Side-chain replacements in a minibinder against a thioredoxin fold protein

The target was a thioredoxin fold domain-containing protein from Verrucomicrobiota.

Target sequence: MKAVTYFAAFALSATALVSHAFAEPLQGWSGDLDKALAQAKAEHKAVLVEFTGSDWCPPCKMMRAEVFSKAEFVAAASKNYILVEIDMPKGDKQLAKKNQPTVEKYKVDGFPTVLLLDASGREFSRFYASKYPKTEDFLKHLADELDKKDLD

Starting binder: SVFEVLNRFLQVLADGEDAEEVKDEVLRHHAEYGDEWSEEEAELVDEAYELALAVIAAGGSEEARRELAAAQRVWLEKEEALRERRRRQ

Here is the predicted structure of the unmutated complex.
């Protein structure tokens, strides 16, 4: 329930220019979970799904800037994970409506949330993205969670 | 508390200093404790984040840092008022 944050962002007129920079597509990320699951199966990878609120969620904005948009992160994480962004913006109701079924299916109730899925779409890990604000710690956690899944 | 860490984050940004470590501390604290905050606490937390994001987006300019310092004083008054109301309840 983060409706109030959207109002505060609009009260800062300088943020309108920053909002355009935040709205650019993330390089190396897909917006289509079904396509990503098919690709994960073909490539023998897992799937990382980041649930975010690009225009209202401040820790989401920070994680995008510091980790998810960085070529270093994308190159390393993509070795074992297909990367998916599921955005729930307040300012793009078509996109939020398109993504709402995925949010409901996985019962995501806080942002920014990362889910790690196997290629069949079965969740094996869940955590708040902001727990790992340094790229090297995030990548280590991804590797550790994959190792744990593979031993099961 | 999260407000102490956020105040340090805002202060470091206002002073034009390297905020990387305190920023990481804020994010980790949010991940660990954010589900426990009341609506009023979460709104005040979000306000501090938006102040920080505005300075970061402005490249840490002297003007943005001065605006942050002024807004930080108002934010601290809000935090003190919230603490006072909760102590009386």
């Amino acid at each position: 329930m983060k409706a109030v944050t959207y109002f505060a962002a609009f009260a800062l007129s300088a943020t309108a220019l920053v909002s355009h920079a935040f709205a650019e597509p993330l390089q190396g990320w897909s917006g289509d979970l079904d396509k990503a699951l098919a690709q994960a199966k073909a490539e023998h990878k897992a799937v990382l799904v980041e649930f975010t609120g690009s225009d209202w969620c401040p820790p989401c904005k920070m994680m995008r800037a510091e980790v998810f948009s960085k070529a270093e992160f994308v190159a390393a994480a993509s070795k074992n994970y297909i990367l998916v962004e599921i955005d729930m913006p307040k300012g793009d109701k078509q996109l939020a409506k398109k993504n709402q079924p995925t949010v409901e299916k996985y019962k995501v109730d806080g942002f920014p949330t990362v889910l790690l899925l196997d290629a069949s779409g079965r969740e094996f890990s869940r955590f708040y993205a902001s727990k790992y604000p340094k790229t090297e710690d995030f990548l280590k956690h991804l590797a550790d969670e994959l190792d744990k899944k593979d031993l099961d | 508390s999260v407000f102490e860490v956020l105040n340090r984050f805002l202060q470091v940004l206002a002073d034009g200093e390297d905020a990387e470590e305190v920023k990481d501390e804020v994010l980790r604290h949010h991940a660990e404790y954010g589900d426990e905050w009341s609506e009023e606490e979460a709104e005040l937390v979000d306000e501090a984040y938006e102040l920080a994001l505005a300075v970061i987006a402005a490249g840490g300019s002297e003007e943005a840092r001065r605006e942050l310092a002024a807004a930080q004083r108002v934010w601290l008054e809000k935090e003190e008022a919230l603490r006072e109301r909760r102590r009386r309840q």

All structures and outcomes described here were computed, and none was measured at the bench.

The first step was E21A+V74E, and the variant's affinity probably sank below that of the starting design. Glu21, on the binder's second helix, had formed a salt bridge with the target's Lys134, which alanine could not make. Position 74, on the fourth helix, had no lasting target contact as either residue. The lost bridge was the visible change, though the two replacements were not separated.

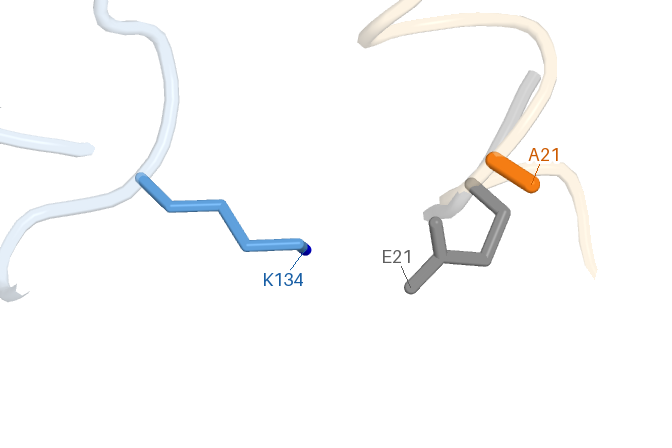
E21A beside the target's Lys134, with the old side chain in gray, the new one in orange and target residues in blue. Dashes in these pictures mark polar contacts in a single prediction; the text goes by what most predictions agree on, which may be fewer bonds.

After F9L+D46S, the interface was plausibly much less stable. Phe9, on the binder's first helix, had rested against the target's Met62, and Asp46, on the third, against Pro58. Leucine lost the first contact and serine only grazed the proline. The binder's Lys23 and Leu27 picked up the target's Met62 and Met63, respectively, but apparently could not compensate.

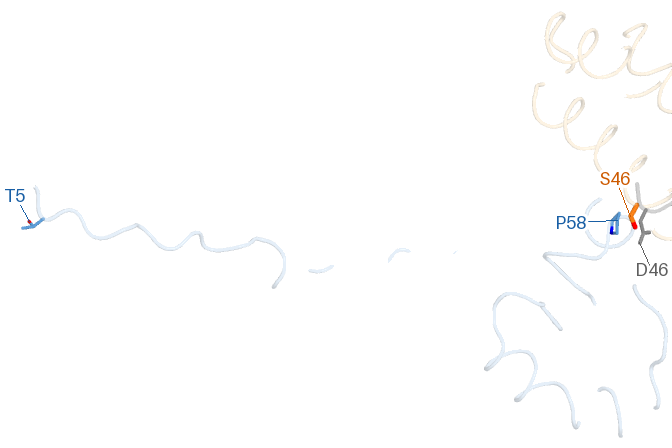
D46S with the target's Thr5 and Pro58.

With L53A, the binder was predicted to grip the target less well. Leu53, on the third helix, had covered the target's Pro58, Lys61 and Met62. Alanine reached none of them, and the binder's Glu50 also came away from Pro58. This helical patch seemed to need a nonpolar side chain of some length.

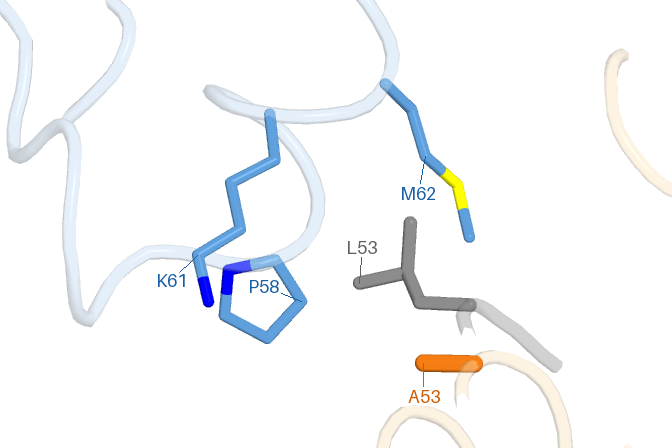
L53A with the target's Pro58, Lys61 and Met62.

The E21V+E50D variant's affinity probably fell far below that of the working design, still the starting sequence. Valine gave up the bridge to the target's Lys134. On the third helix, aspartate kept Glu50's salt bridge with the target's Lys61 but, being one carbon shorter, no longer lay against Pro58. The binder's Asp35 also lost its hydrogen bond to the target's Tyr128, so several losses coincided.

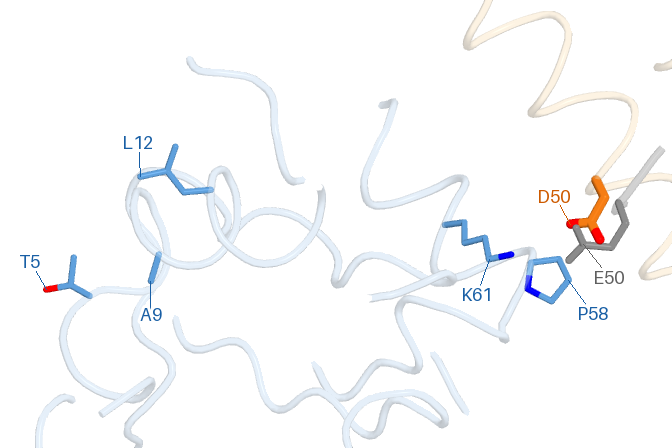
E50D with the target's Pro58, Lys61 and other nearby residues.

L27F plausibly left the interface far less stable. Leu27, in the middle of the binder's second helix, had nestled among the target's Pro59, Met62, Ser130 and Pro133. With phenylalanine, the binder could not be placed reliably. The likely reading was that a rigid ring did not fit a recess that suited leucine.

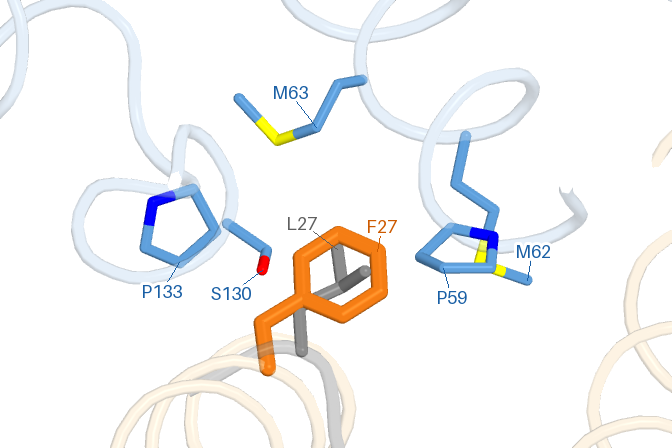
L27F among the target's Pro59, Met62, Met63, Ser130 and Pro133.

With E21S, the predicted grip was weaker. Serine, short and uncharged, lost the salt bridge to the target's Lys134 and made no lasting contact in its place. Since this replacement came alone, it supported the inference that the charge pair was useful.

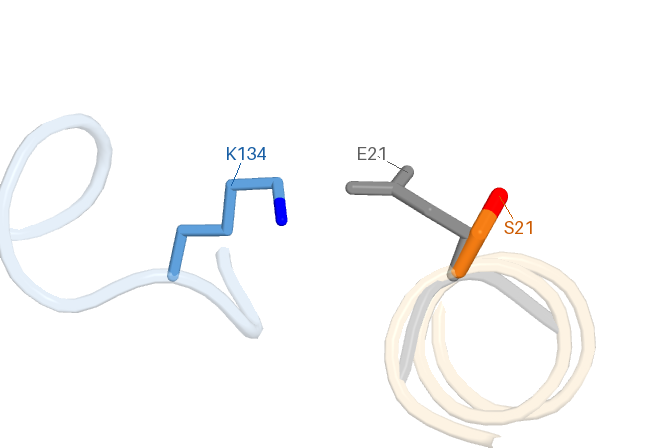
E21S near the target's Lys134.

The V12A+D46F variant's affinity probably rose above that of the starting sequence, and it became the working design. Position 12, on the first helix, had no steady target contact before or after. Where Asp46 had touched only the target's Pro58, phenylalanine spread over Trp56, Cys57, Pro58 and Pro59, a largely nonpolar surface well suited to a ring.

The binder also shifted on the target. Its His30 gained a hydrogen bond to the backbone of the target's Phe111, and its Leu27 reached Met63. Its Lys23 traded a salt bridge with the target's Glu66 for contact with Met62, which the binder's Phe9 left. Phe46 offered the more obvious explanation, but a contribution from Ala12 could not be excluded.

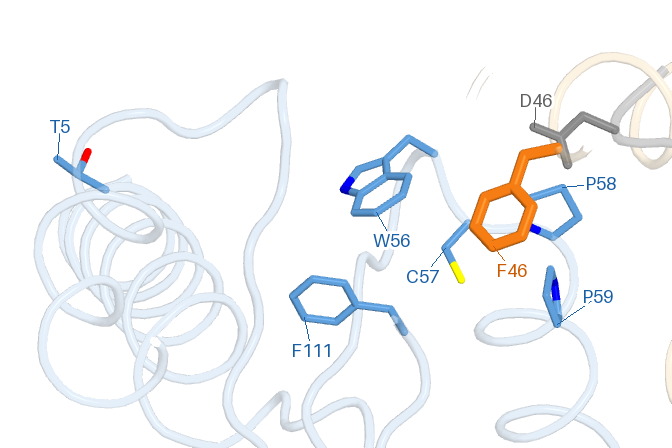
D46F with the target's Trp56, Cys57, Pro58, Pro59 and Phe111.

Following E50V, the interface was plausibly much less stable. In the shifted pose, the binder's Glu50 had only brushed the target's Pro58 and Lys61, yet valine left no dependable model of the complex. Such light contacts did not explain so large an effect.

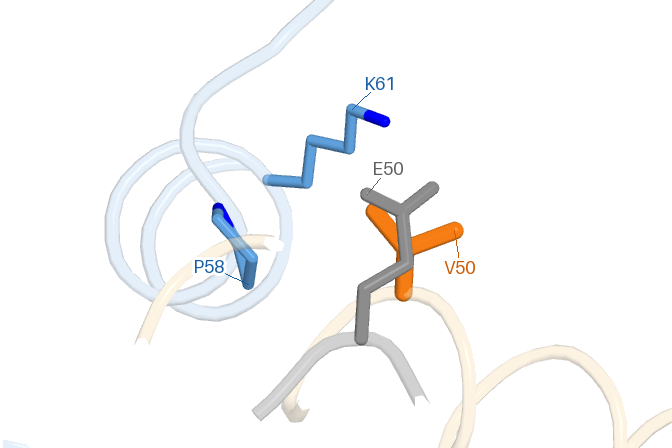
E50V overlaid on the earlier design's pose, with the target's Pro58 and Lys61.

With L27Q+H30L, the binder was expected to hold the target far more weakly, and its placement became uncertain. Glutamine put a polar amide where Leu27 had lain among the target's prolines and methionines. One turn along the helix, leucine could not reproduce His30's hydrogen bonds to the target's Ser130 and Phe111 backbone. Either mismatch might have been enough.

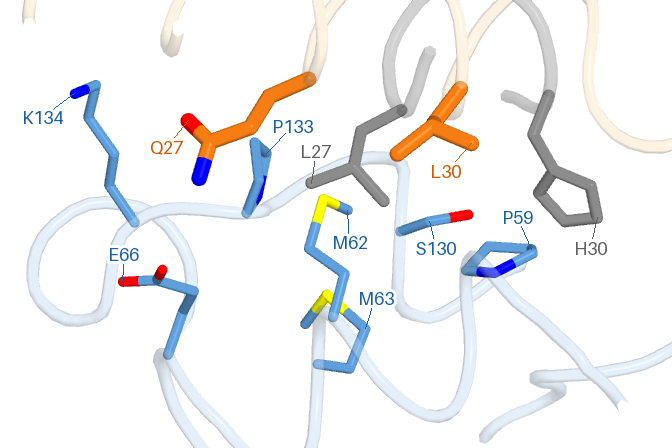
L27Q+H30L, with target residues including Pro59, Met62, Met63, Ser130 and Pro133.

The E50Q variant's affinity probably dropped far below that of the working design, and again no trustworthy pose emerged. Glutamine kept the length of the binder's Glu50 while removing its charge. That suggested the negative charge near the target's Lys61 mattered, even when direct contact was slight.

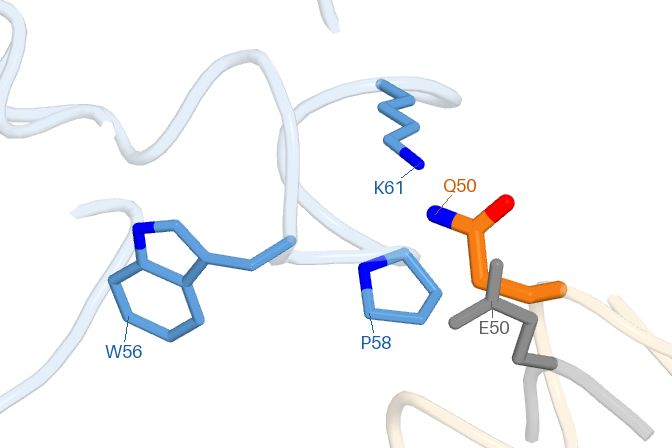
E50Q overlaid on the earlier design's pose, with the target's Trp56, Pro58 and Lys61.

After Y49M, the interface was plausibly more stable, and the replacement was carried forward. Tyr49, on the binder's third helix, had been lying against the target's Pro58 and Pro59. Methionine kept both and added Met62, perhaps because a flexible chain followed this surface better than a ring. The binder's Phe9 returned to Met62 and its Lys23 recovered the bridge to Glu66, while its His30 gave up packing against the target's Tyr128 and Ser130 but kept its hydrogen bonds.

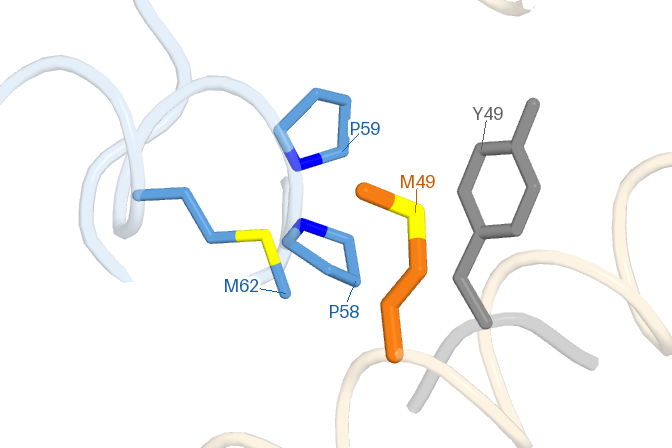
Y49M with the target's Pro58, Pro59 and Met62.

With E50W, the modelled grip was much poorer. In the new working design, Glu50 once more lay against the target's Pro58 and paired with Lys61. Tryptophan removed the charge and added considerable bulk, and the binder found no convincing position.

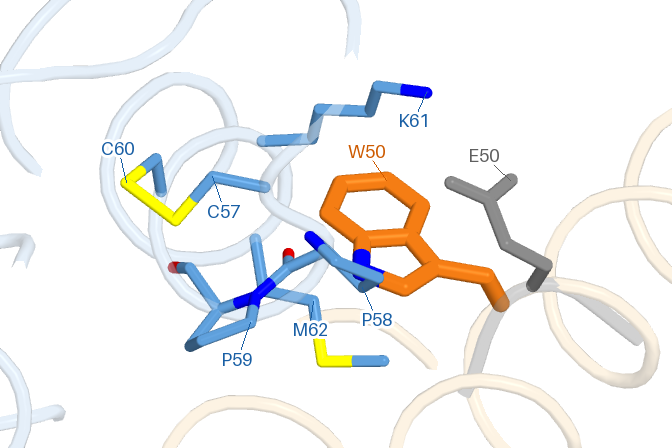
E50W overlaid on the earlier design's pose, with target residues including Pro58, Pro59, Lys61 and Met62.

The H30F+E50L variant's affinity probably ended well below that of the working design, with the complex left unresolved. Phenylalanine kept a ring at position 30, where histidine had touched the target's Pro59, but lacked the nitrogens to bond with Phe111 and Ser130. Leucine could not pair with the target's Lys61. Because changes at position 50 had been so costly alone, this step said little about His30 itself.

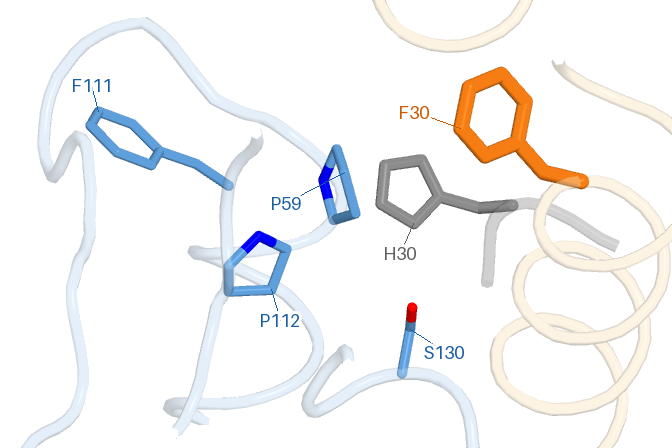
H30F overlaid on the earlier design's pose, with the target's Pro59, Phe111, Pro112 and Ser130.

M49Y+V74E plausibly made the interface far less stable. The restored tyrosine touched the target's Pro58 and Pro59 but not Met62. The binder's Phe9 also lost Met62 and its Lys23 lost Glu66, although its Val26 and His30 gained some packing. This largely reversed the changes seen with Y49M. Glu74 again made no lasting target contact, and its share of the loss remained unknown.

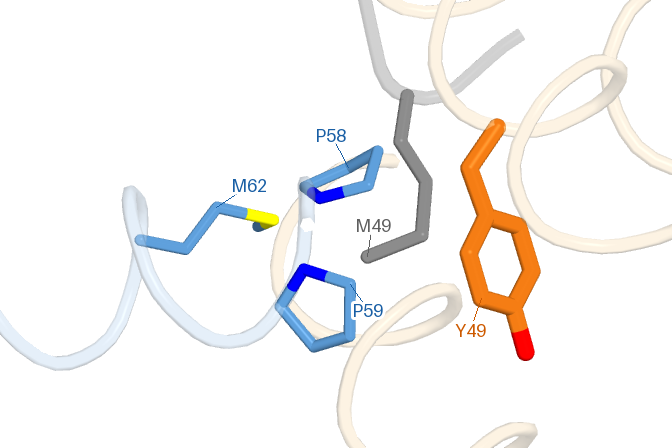
M49Y with the target's Pro58, Pro59 and Met62.

With F9M, the binder was predicted to grip about as well as before, and the working design kept Phe9. Methionine did not maintain the ring's contact with the target's Met62, but the binder's Lys23 moved against that residue. The first-helix contact therefore appeared dispensable in this setting.

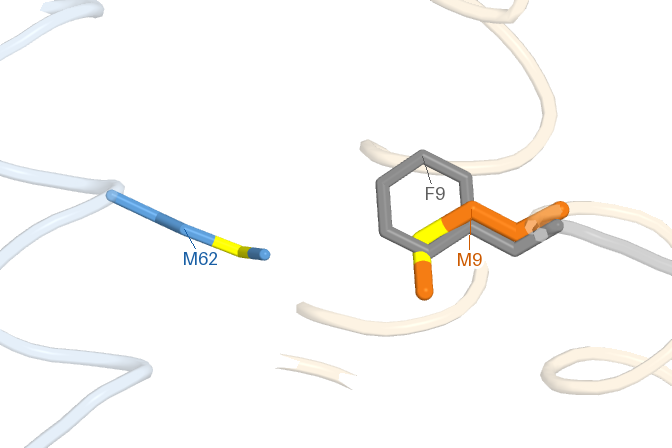
F9M near the target's Met62.

The F46L+L53I variant's affinity probably sank far beneath that of the working design. Phe46 had been covering the target's Pro58 and Pro59, whereas leucine reached only Pro58. Isoleucine retained Leu53's contacts with the target's Pro58, Lys61 and Met62. The contacts pointed toward the missing ring, though isoleucine's branching close to the backbone might also have suited the helix less well.

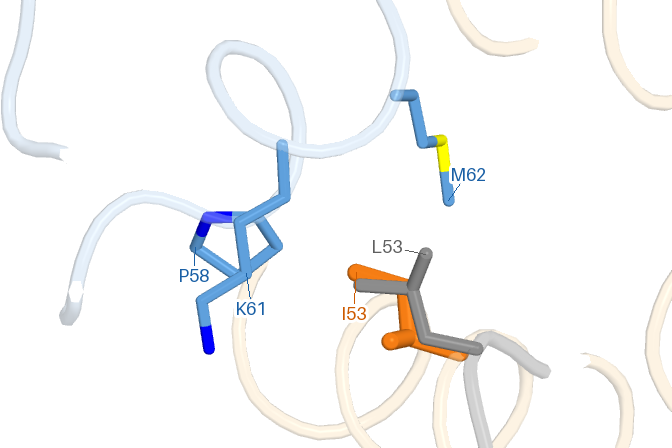
L53I with the target's Pro58, Lys61 and Met62.

After D24K+E50F, the interface was plausibly much less stable, and no pose could be assigned with confidence. Asp24, on the binder's second helix, had touched the target's Pro133 and formed a salt bridge with Lys134, so lysine would set two positive charges together. Phenylalanine meanwhile removed the partner of the target's Lys61. The cost of the charge reversal could not be isolated.

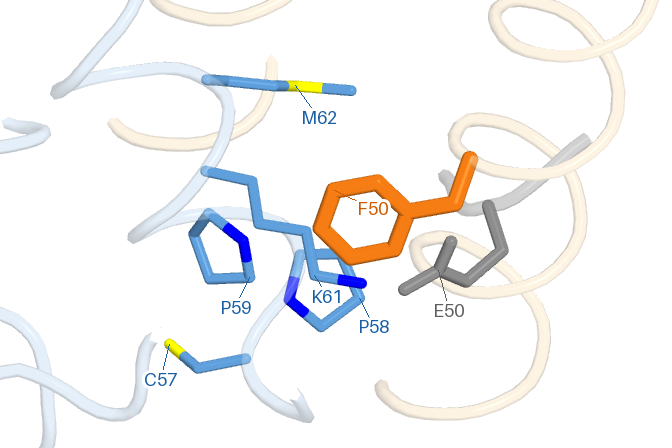
E50F overlaid on the earlier design's pose, with the target's Cys57, Pro58, Pro59, Lys61 and Met62.

With L27N+A52M, the expected grip was far weaker, and the binder's position was again in doubt. Short, polar asparagine seemed a poor substitute for Leu27 against the target's Pro59, Met62, Met63, Ser130 and Pro133. Ala52, on the third helix, had only skimmed the target's Met62, and a methionine there might have added crowding.

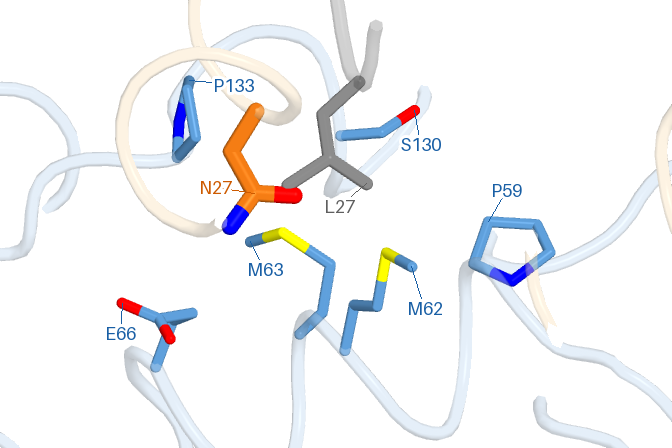
L27N overlaid on the earlier design's pose, with target residues including Pro59, Met62, Met63, Ser130 and Pro133.

The best design overall carried V12A+D46F+Y49M. It was predicted to bind far better than the starting design, with a confidently modelled interface.

Final binder: SVFEVLNRFLQALADGEDAEEVKDEVLRHHAEYGDEWSEEEAELVFEAMELALAVIAAGGSEEARRELAAAQRVWLEKEEALRERRRRQ

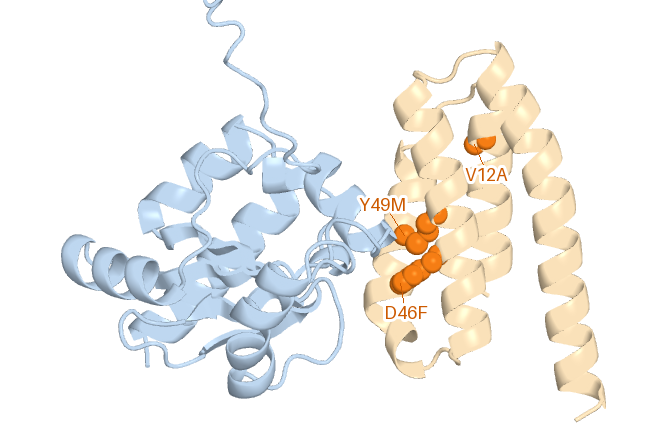
The whole final complex, with the target in pale blue, the binder in pale orange and the side chains that differ from the start as orange spheres.

Taken together, the predictions favored nonpolar cover for the target's Pro58, Pro59 and Met62, supplied by the binder's third helix through phenylalanine at 46, methionine at 49 and leucine at 53. On the second helix, they favored leucine at 27, reaching from the target's methionines across to Pro133, and histidine at 30, bonding to Ser130 and the Phe111 backbone, although His30 was never replaced alone. Around this core they favored acidic binder residues facing the target's lysines: Glu50 for Lys61, and Glu21 and, less certainly, Asp24 for Lys134. The binder's Lys23 and Asp35 paired with the target's Glu66 and Tyr128 but were not tested, and position 9 tolerated methionine. The changes to avoid were loss of glutamate at 50 or 21, an aromatic or polar side chain at 27, and smaller side chains at 46 or 53.